Side-chain requirements of a nanobody interface with a Bacteriovorax response regulator domain

The target is a response regulatory domain-containing protein from an unclassified Bacteriovorax, and the binder is a 117-residue nanobody. All structures and binding outcomes described here are computed, not measured. Both chains are numbered sequentially, without an antibody numbering scheme.

Target sequence: MTGKYKFLLVDDEPDIREIYEIFLSNILGKDFKFHFFLNGEECMKFMQNNCTPEDKVFVITDINMPVMDGFTLLKNLKESFQKVEVALCSAYDTNDYKCKGRDLGAIEFLPKPVDFERVASMIEERISS

Starting design: QVQLQESGGGLVQAGGSLRLSCKASGILVSRAIMTWYRQAPGKERELVALINESGRTVTVDSVKGRFTISRDNVQNTVYLEMNNLKPEDTAVYYCNALNQVPKASYWGQGTQVTVSS

The predicted pose of the binder on its target:
């Protein structure tokens, strides 16, 4: 609760959910929990219903998703939850995407294929702090 | 066109060994997360083992030390070495290939493994 991070993963590929679960539990332990969403809209609904602006939340989201893409999600999150930390994932590592993400307030831009060890390291830093 | 063809299943006595193969075409196993799943009758499909693009592997606790996933990039094939088989390992085993770029998931048709007591 106080100081405890919530970890949110957003990717429109449902088969990646269990892969995240297995990799992250293997590295971080069986008790590690995260929330998984298939699009940005479901992620925003979760935030609006379960979080306050003071909550520590780390979101890792794909950019190219139907319903609500990662840039729109990032923008909406930062408007309502200014302290939320968002990392963006993309197959397209262009300067335009990196600049747009940074200007909207992303803390990290992760190239695909996602390095699950890197994701686990980012999570571990936040659990430990 | 992407195809995954599992083979190597069959009937084996408890304590025995099998090696499953998943030969891929239309996709490179070295550029996908390759995963073995299994589904026992009346149960949900569960992940058993995976190997990612960099060659890192994970196996679930129930088969740790008994099952080993590996791949051969030249043959474009992923293997599941299953040792000390138990009746609880009886299931249809499926190969999955998950590309992250472009984003896509592909499934094989499955191969039956039956472990008799």
């Amino acid at each position: 609760m106080t100081g405890k991070y919530k970890f949110l993963l957003v990717d429109d590929e449902p088969d990646i959910r269990e892969i995240y679960e297995i990799f992250l539990s293997n590295i971080l332990g069986k008790d590690f929990k995260f929330h998984f969403f298939l699009n940005g809209e479901e992620c925003m609904k979760f935030m609006q219903n379960n979080c306050t602006p003071e909550d520590k939340v780390f979101v890792i989201t794909d950019i190219n998703m139907p319903v609500m893409d990662g840039f729109t999600l990032l923008k909406n999150l930062k408007e309502s939850f200014q302290k939320v930390e968002v990392a963006l994932c993309s197959a397209y590592d262009t300067n335009d995407y990196k600049c747009k993400g940074r200007d909207l307030g992303a803390i990290e831009f992760l190239p695909k294929p996602v390095d699950f060890e890197r994701v686990a390291s980012m999570i571990e830093e936040r659990i430990s702090s | 066109q992407v195809q995954l063809q599992e083979s190597g299943g069959g009937l084996v006595q408890a304590g025995g060994s099998l090696r499953l193969s998943c030969k891929a075409s239309g996709i490179l196993v070295s550029r996908a997360i390759m995963t073995w799943y299994r589904q026992a009758p009346g149960k949900e499909r569960e992940l058993v083992a995976l190997i990612n693009e960099s060659g890192r592997t994970v196996t679930v606790d129930s088969v740790k030390g008994r099952f080993t996933i590996s791949r051969d990039n030249v043959q474009n094939t992923v293997y599941l070495e299953m040792n000390n088989l138990k009746p609880e390992d009886t299931a249809v085993y499926y190969c999955n290939a998950l590309n992250q770029v472009p984003k896509a998931s592909y499934w094989g048709q499955g191969t039956q493994v039956t472990v008799s007591s």

In the starting model, binder residues I33, L47, L50, N52 and V58 cover a hydrophobic patch formed by target I19, I22, F23 and F116. CDR3 lies alongside, with L98 against target D15, I16 and I19, and K103 forming salt bridges to target D11, D12 and D62. Binder S105 and W107 both hydrogen-bond to target D15. Each trial modifies the best design so far, called the template.

1. With L to F at position 50 in CDR2 and V to I at position 101 in CDR3, the binder should hold the target about as avidly as the template does. F50 adds target I22 to the leucine's contacts with I19 and F23, while I101 keeps target A91 but loses K112. Binder N52, V58 and L98 each give up a hydrophobic partner, so the ring seems to redistribute packing without adding to it. Neither replacement is kept.

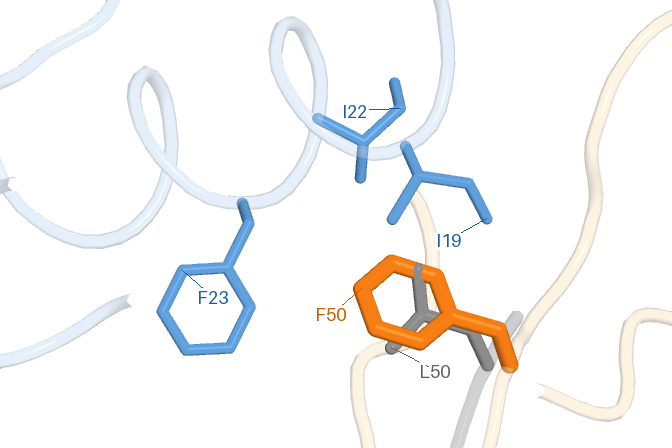
L to F at position 50 beside target I19, I22 and F23, with the old side chain gray, the new one orange and target residues blue. In every panel, a dashed line is a polar contact in that particular model; the discussion ignores those that don't recur across predictions.

2. Replacing Q with L at position 100 and V with I at position 101, both in CDR3, appears to hurt predicted binding greatly. The variant has no reliable docked arrangement. In the template, Q100 rests on target P113 and V114 and hydrogen-bonds to the V114 backbone, which a leucine side chain cannot do. Since I101 was tolerated in trial 1, losing this bond is the likelier cause. The template stands.

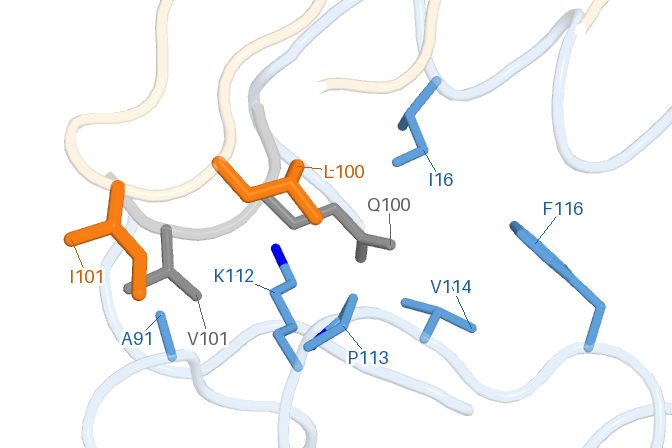
Q to L at position 100 and V to I at position 101, near target A91, K112, P113 and V114.

3. Once R to L at position 31 in CDR1 and V to L at position 58 in CDR2 are introduced, the nanobody is predicted to bind far more tightly. Position 31 has no consistent target contact with either side chain, and L58 meets the same target I22, F23 and N26 as the valine did. The longer leucine may fill this helical surface better, but the contacts alone do not explain the gain. Both replacements enter the template.

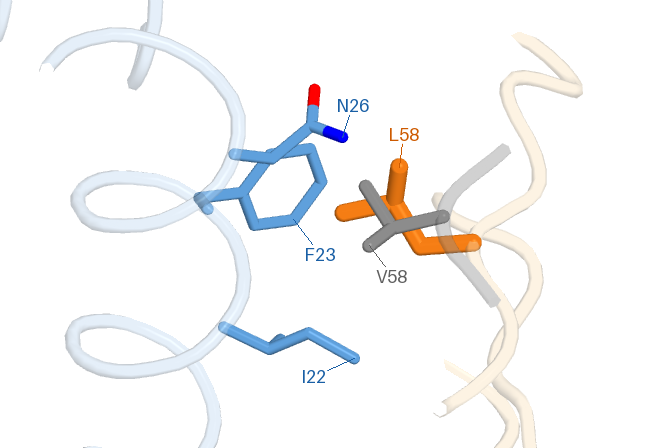
V to L at position 58, with target I22, F23 and N26.

4. With L to I at position 50, L to R at 98, Q to H at 100 and A to T at 104, predicted binding falls sharply. The variant cannot be placed on the target with confidence. Template L98 lies against target E13, D15, I16 and I19, and arginine could suit the acids but would bring charge to the two isoleucines. Histidine may also miss the backbone bond made by Q100. No single cause can be assigned, and all four are discarded.

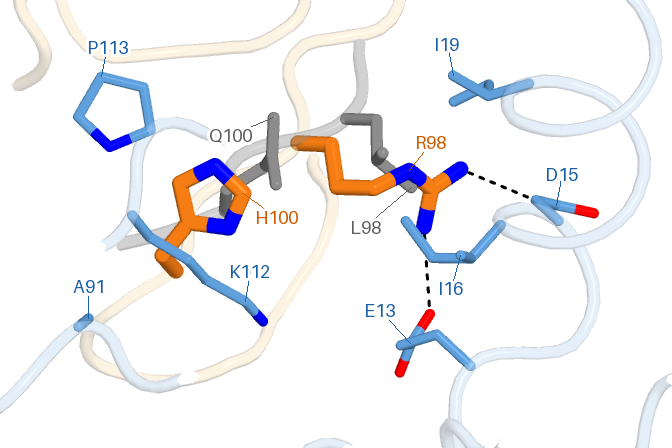
L to R at position 98 and Q to H at position 100, near target D15, I16, I19 and P113.

5. Against the template, the variant with R to E at position 56 in CDR2 and S to T at position 105 in CDR3 loses heavily on predicted affinity. No dependable complex emerges. R56 touches target F23, hydrogen-bonds to N26 and pairs with E117, so glutamate would plausibly turn an attraction into a repulsion. Threonine retains the hydroxyl that S105 offers target D15, although its methyl group could crowd the site. Neither is retained.

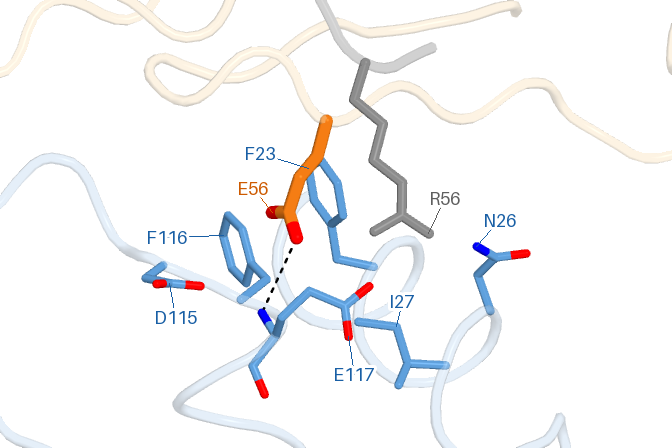
R to E at position 56, near target F23, N26 and E117.

6. The binder with L to S at position 98 and A to S at position 104 should bind far less avidly than the template. Its position on the target is again unresolved. A104 only grazes target E13, whereas L98 provides substantial nonpolar contact with I16 and I19. A small polar serine at 98 probably leaves that surface uncovered. The template is unchanged.

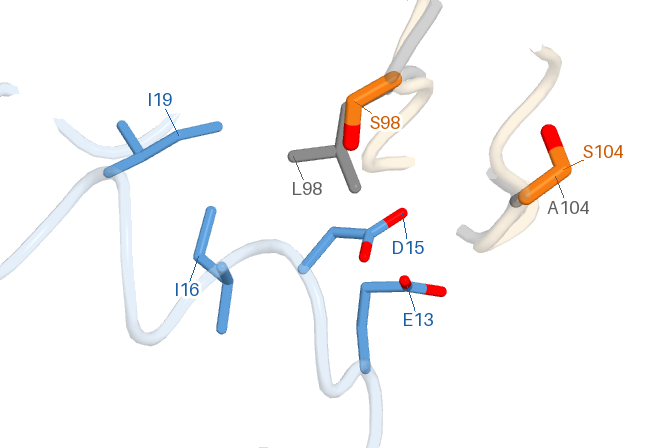
L to S at position 98 and A to S at position 104, with target E13, D15, I16 and I19.

7. Replacing N with F at position 52 and T with A at position 59, both in CDR2, appears to help predicted binding. The asparagine touches only target F23, but the phenylalanine reaches I19, F23 and F116, while binder L50 relinquishes F23. Position 59 merely brushes target I22 in either form. An aromatic ring suits this hydrophobic patch and is the probable, though not isolated, source of the gain. Both are carried forward.

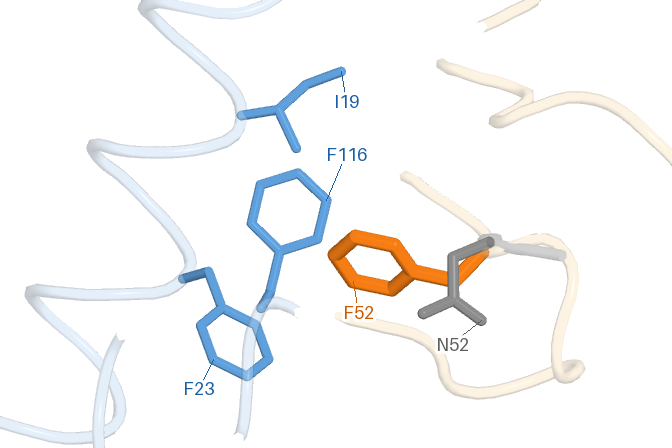
N to F at position 52, with target I19, F23 and F116.

8. Once I to Y at position 33, T to M at 35, L to T at 58 and N to Y at 96 are introduced, the nanobody becomes a much weaker binder in prediction. No credible binding geometry is found. I33 already sits against target I19 and F116, while T35 and N96 skim I19 and D15 respectively, so three larger side chains may overfill the interface. Threonine at 58 also offers less nonpolar surface. The set is dropped.

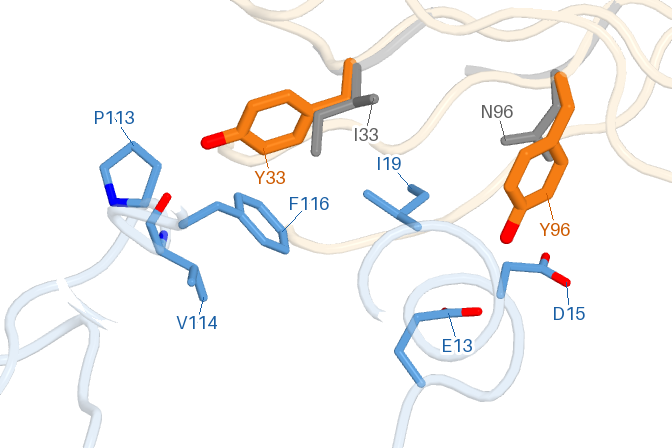
I to Y at position 33 and N to Y at position 96, laid onto the earlier design's pose near target D15, I19 and F116.

9. With F to M at position 52 and L to A at position 58, predicted binding drops steeply. M52 preserves the ring's three partners, but A58 keeps only target F23, losing I22 and N26. Binder V60 and K64 pick up those two residues, while binder L98 and W107 lose target D15. This suggests that shortening position 58 lets the whole nanobody shift. The template stays.

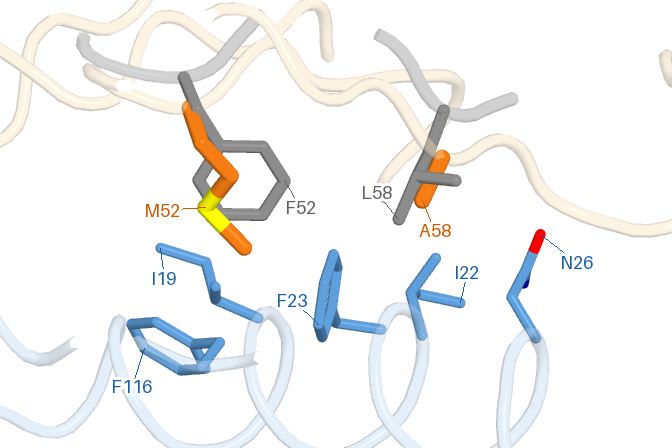
F to M at position 52 and L to A at position 58, with target I19, I22, F23, N26 and F116.

10. The variant with L to A at position 58 and A to P at position 104 falls far behind the template on predicted affinity. A58 makes only marginal contact with target I22 and N26, and P104 remains peripheral to E13. Binder L98 and W107 again lose target D15. The same pattern in two trials sharing A58 implicates that replacement, and neither change is kept.

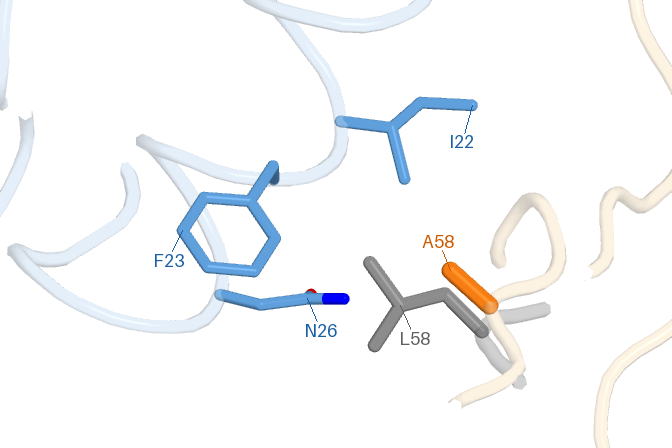
L to A at position 58, with target I22, F23 and N26.

11. The binder with R to I at position 56, L to I at 98, N to R at 99 and A to G at 104 should bind more avidly than the template. I56 gives up target F23 and the salt bridge but still lies against E117, so that charge pair appears dispensable. I98 trades target E13 for I19, a better match for a hydrocarbon side chain, and binder K103 gains a hydrogen bond to the target N64 backbone. R99 makes no persistent contact and G104 hardly meets E13. The credit cannot be divided, and all four are adopted.

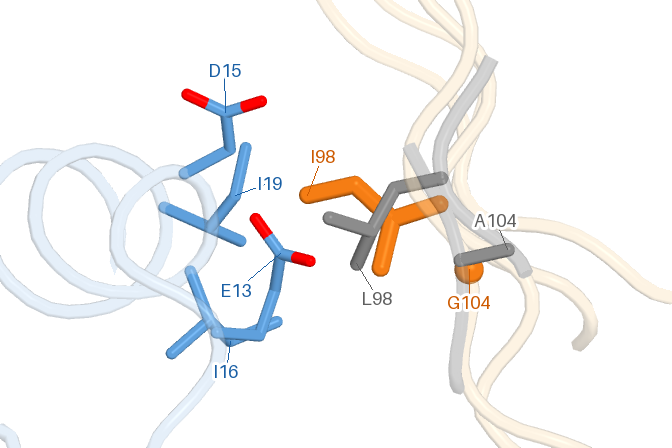
L to I at position 98 and A to G at position 104, with target E13, D15, I16 and I19.

12. Replacing I with F at position 98 and V with I at position 101 appears to damage predicted binding severely. F98 adds target E13 to its contacts, I101 keeps A91 and K112, and binder Y37 gains a hydrogen bond to target E18. However, binder I56 leaves E117, K103 loses its N64 bond and W107 no longer packs against D15. The ring may be too bulky to let the neighbouring residues settle. The template is retained.

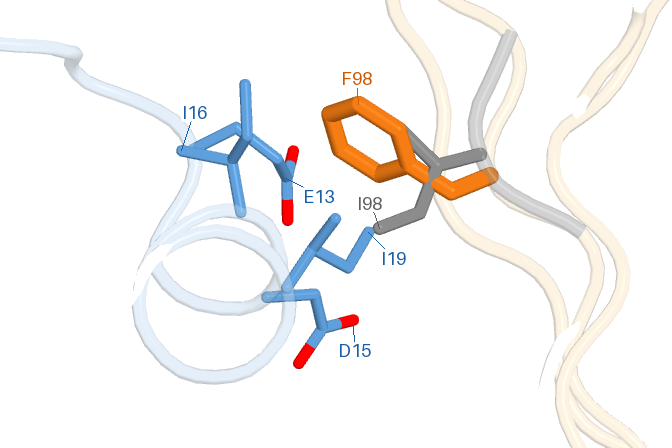
I to F at position 98, with target E13, D15, I16 and I19.

13. Once F to L at position 52, I to V at 98, V to D at 101 and S to Q at 105 are introduced, the nanobody is expected to bind much more weakly. L52 loses target I19, V98 loses I16 and I19, and D101 loses K112. Q105 still hydrogen-bonds to target D15, but binder W107 does not. Reduced hydrophobic coverage is a reasonable explanation, and none of the four is kept.

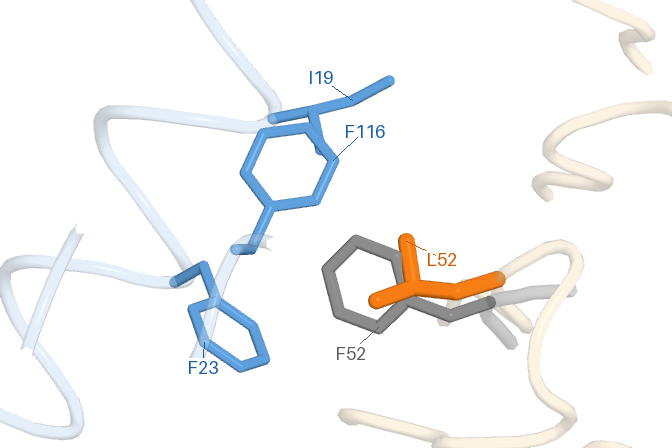
F to L at position 52, with target I19, F23 and F116.

14. With I to M at position 56 and S to E at position 105, predicted binding goes down. M56 adds target F23 while keeping E117. E105, however, replaces the serine's hydrogen bond with a negative charge beside target E13 and D15. Binder W107 loses D15 and I98 loses I19, consistent with repulsion displacing the loop. Both replacements are set aside.

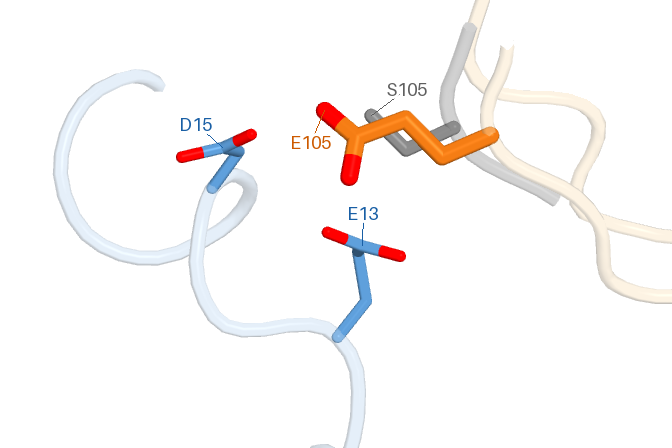
S to E at position 105, with target E13 and D15.

15. Against the template, the variant with L to V at position 50, I to L at 56, V to L at 101 and S to M at 105 loses by a wide margin on predicted affinity. V50 moves from target I19 to I22, L56 moves from E117 to F23, and L101 loses K112. M105 touches target E13 and D15 but forms no hydrogen bond. Although binder Y37 gains a bond to E18, I98 also leaves I19. These losses may act together, and the template stands.

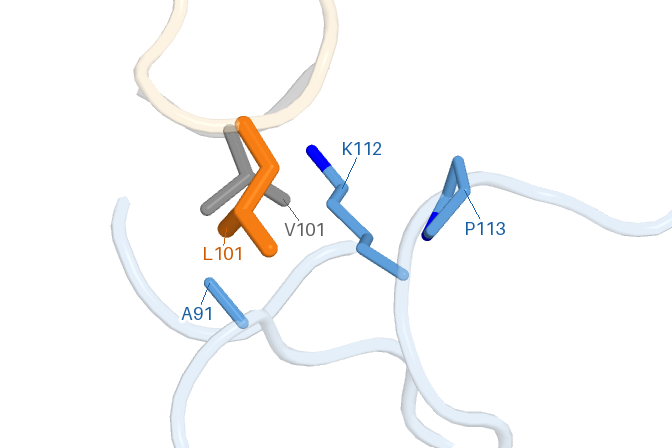
V to L at position 101, with target A91, K112 and P113.

The best design is that of trial 11, which is predicted to bind far better than the starting design, through a confidently modelled interface. It carries L31, F52, I56, L58, A59, I98, R99 and G104.

Final design: QVQLQESGGGLVQAGGSLRLSCKASGILVSLAIMTWYRQAPGKERELVALIFESGITLAVDSVKGRFTISRDNVQNTVYLEMNNLKPEDTAVYYCNAIRQVPKGSYWGQGTQVTVSS

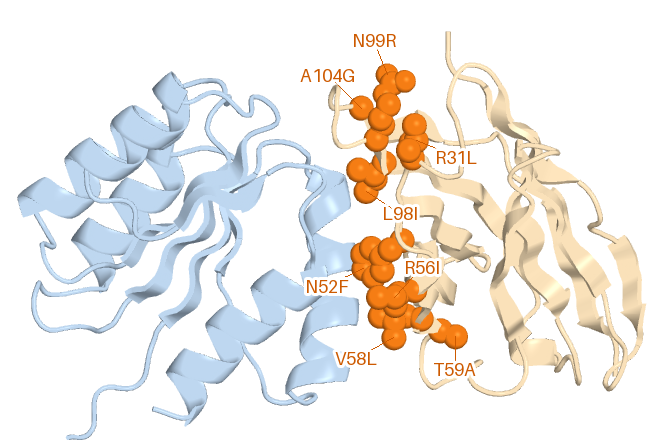
The final complex, with the target pale blue, the binder pale orange and side chains that differ from the start as orange spheres.

For this target, the predictions favor hydrophobic coverage of I16, I19, I22, F23 and F116, supplied by binder I33, L47 and L50, an aromatic ring at 52, leucine at 58 and a mid-sized aliphatic residue, preferably isoleucine, at 98. They also favor keeping the polar anchors: binder Q100 to the target V114 backbone, K103 to D12 and D62, and S105 and W107 to D15. Valine remains suitable at 101, and position 56 needs no positive charge. Because replacements were always tested in groups, individual preferences remain inferences. The models argue against shrinking position 58, against small, charged or aromatic residues at 98, against added bulk around 33, 35 and 96, and against acidic side chains at 56 or 105, where they face the target's own carboxylates.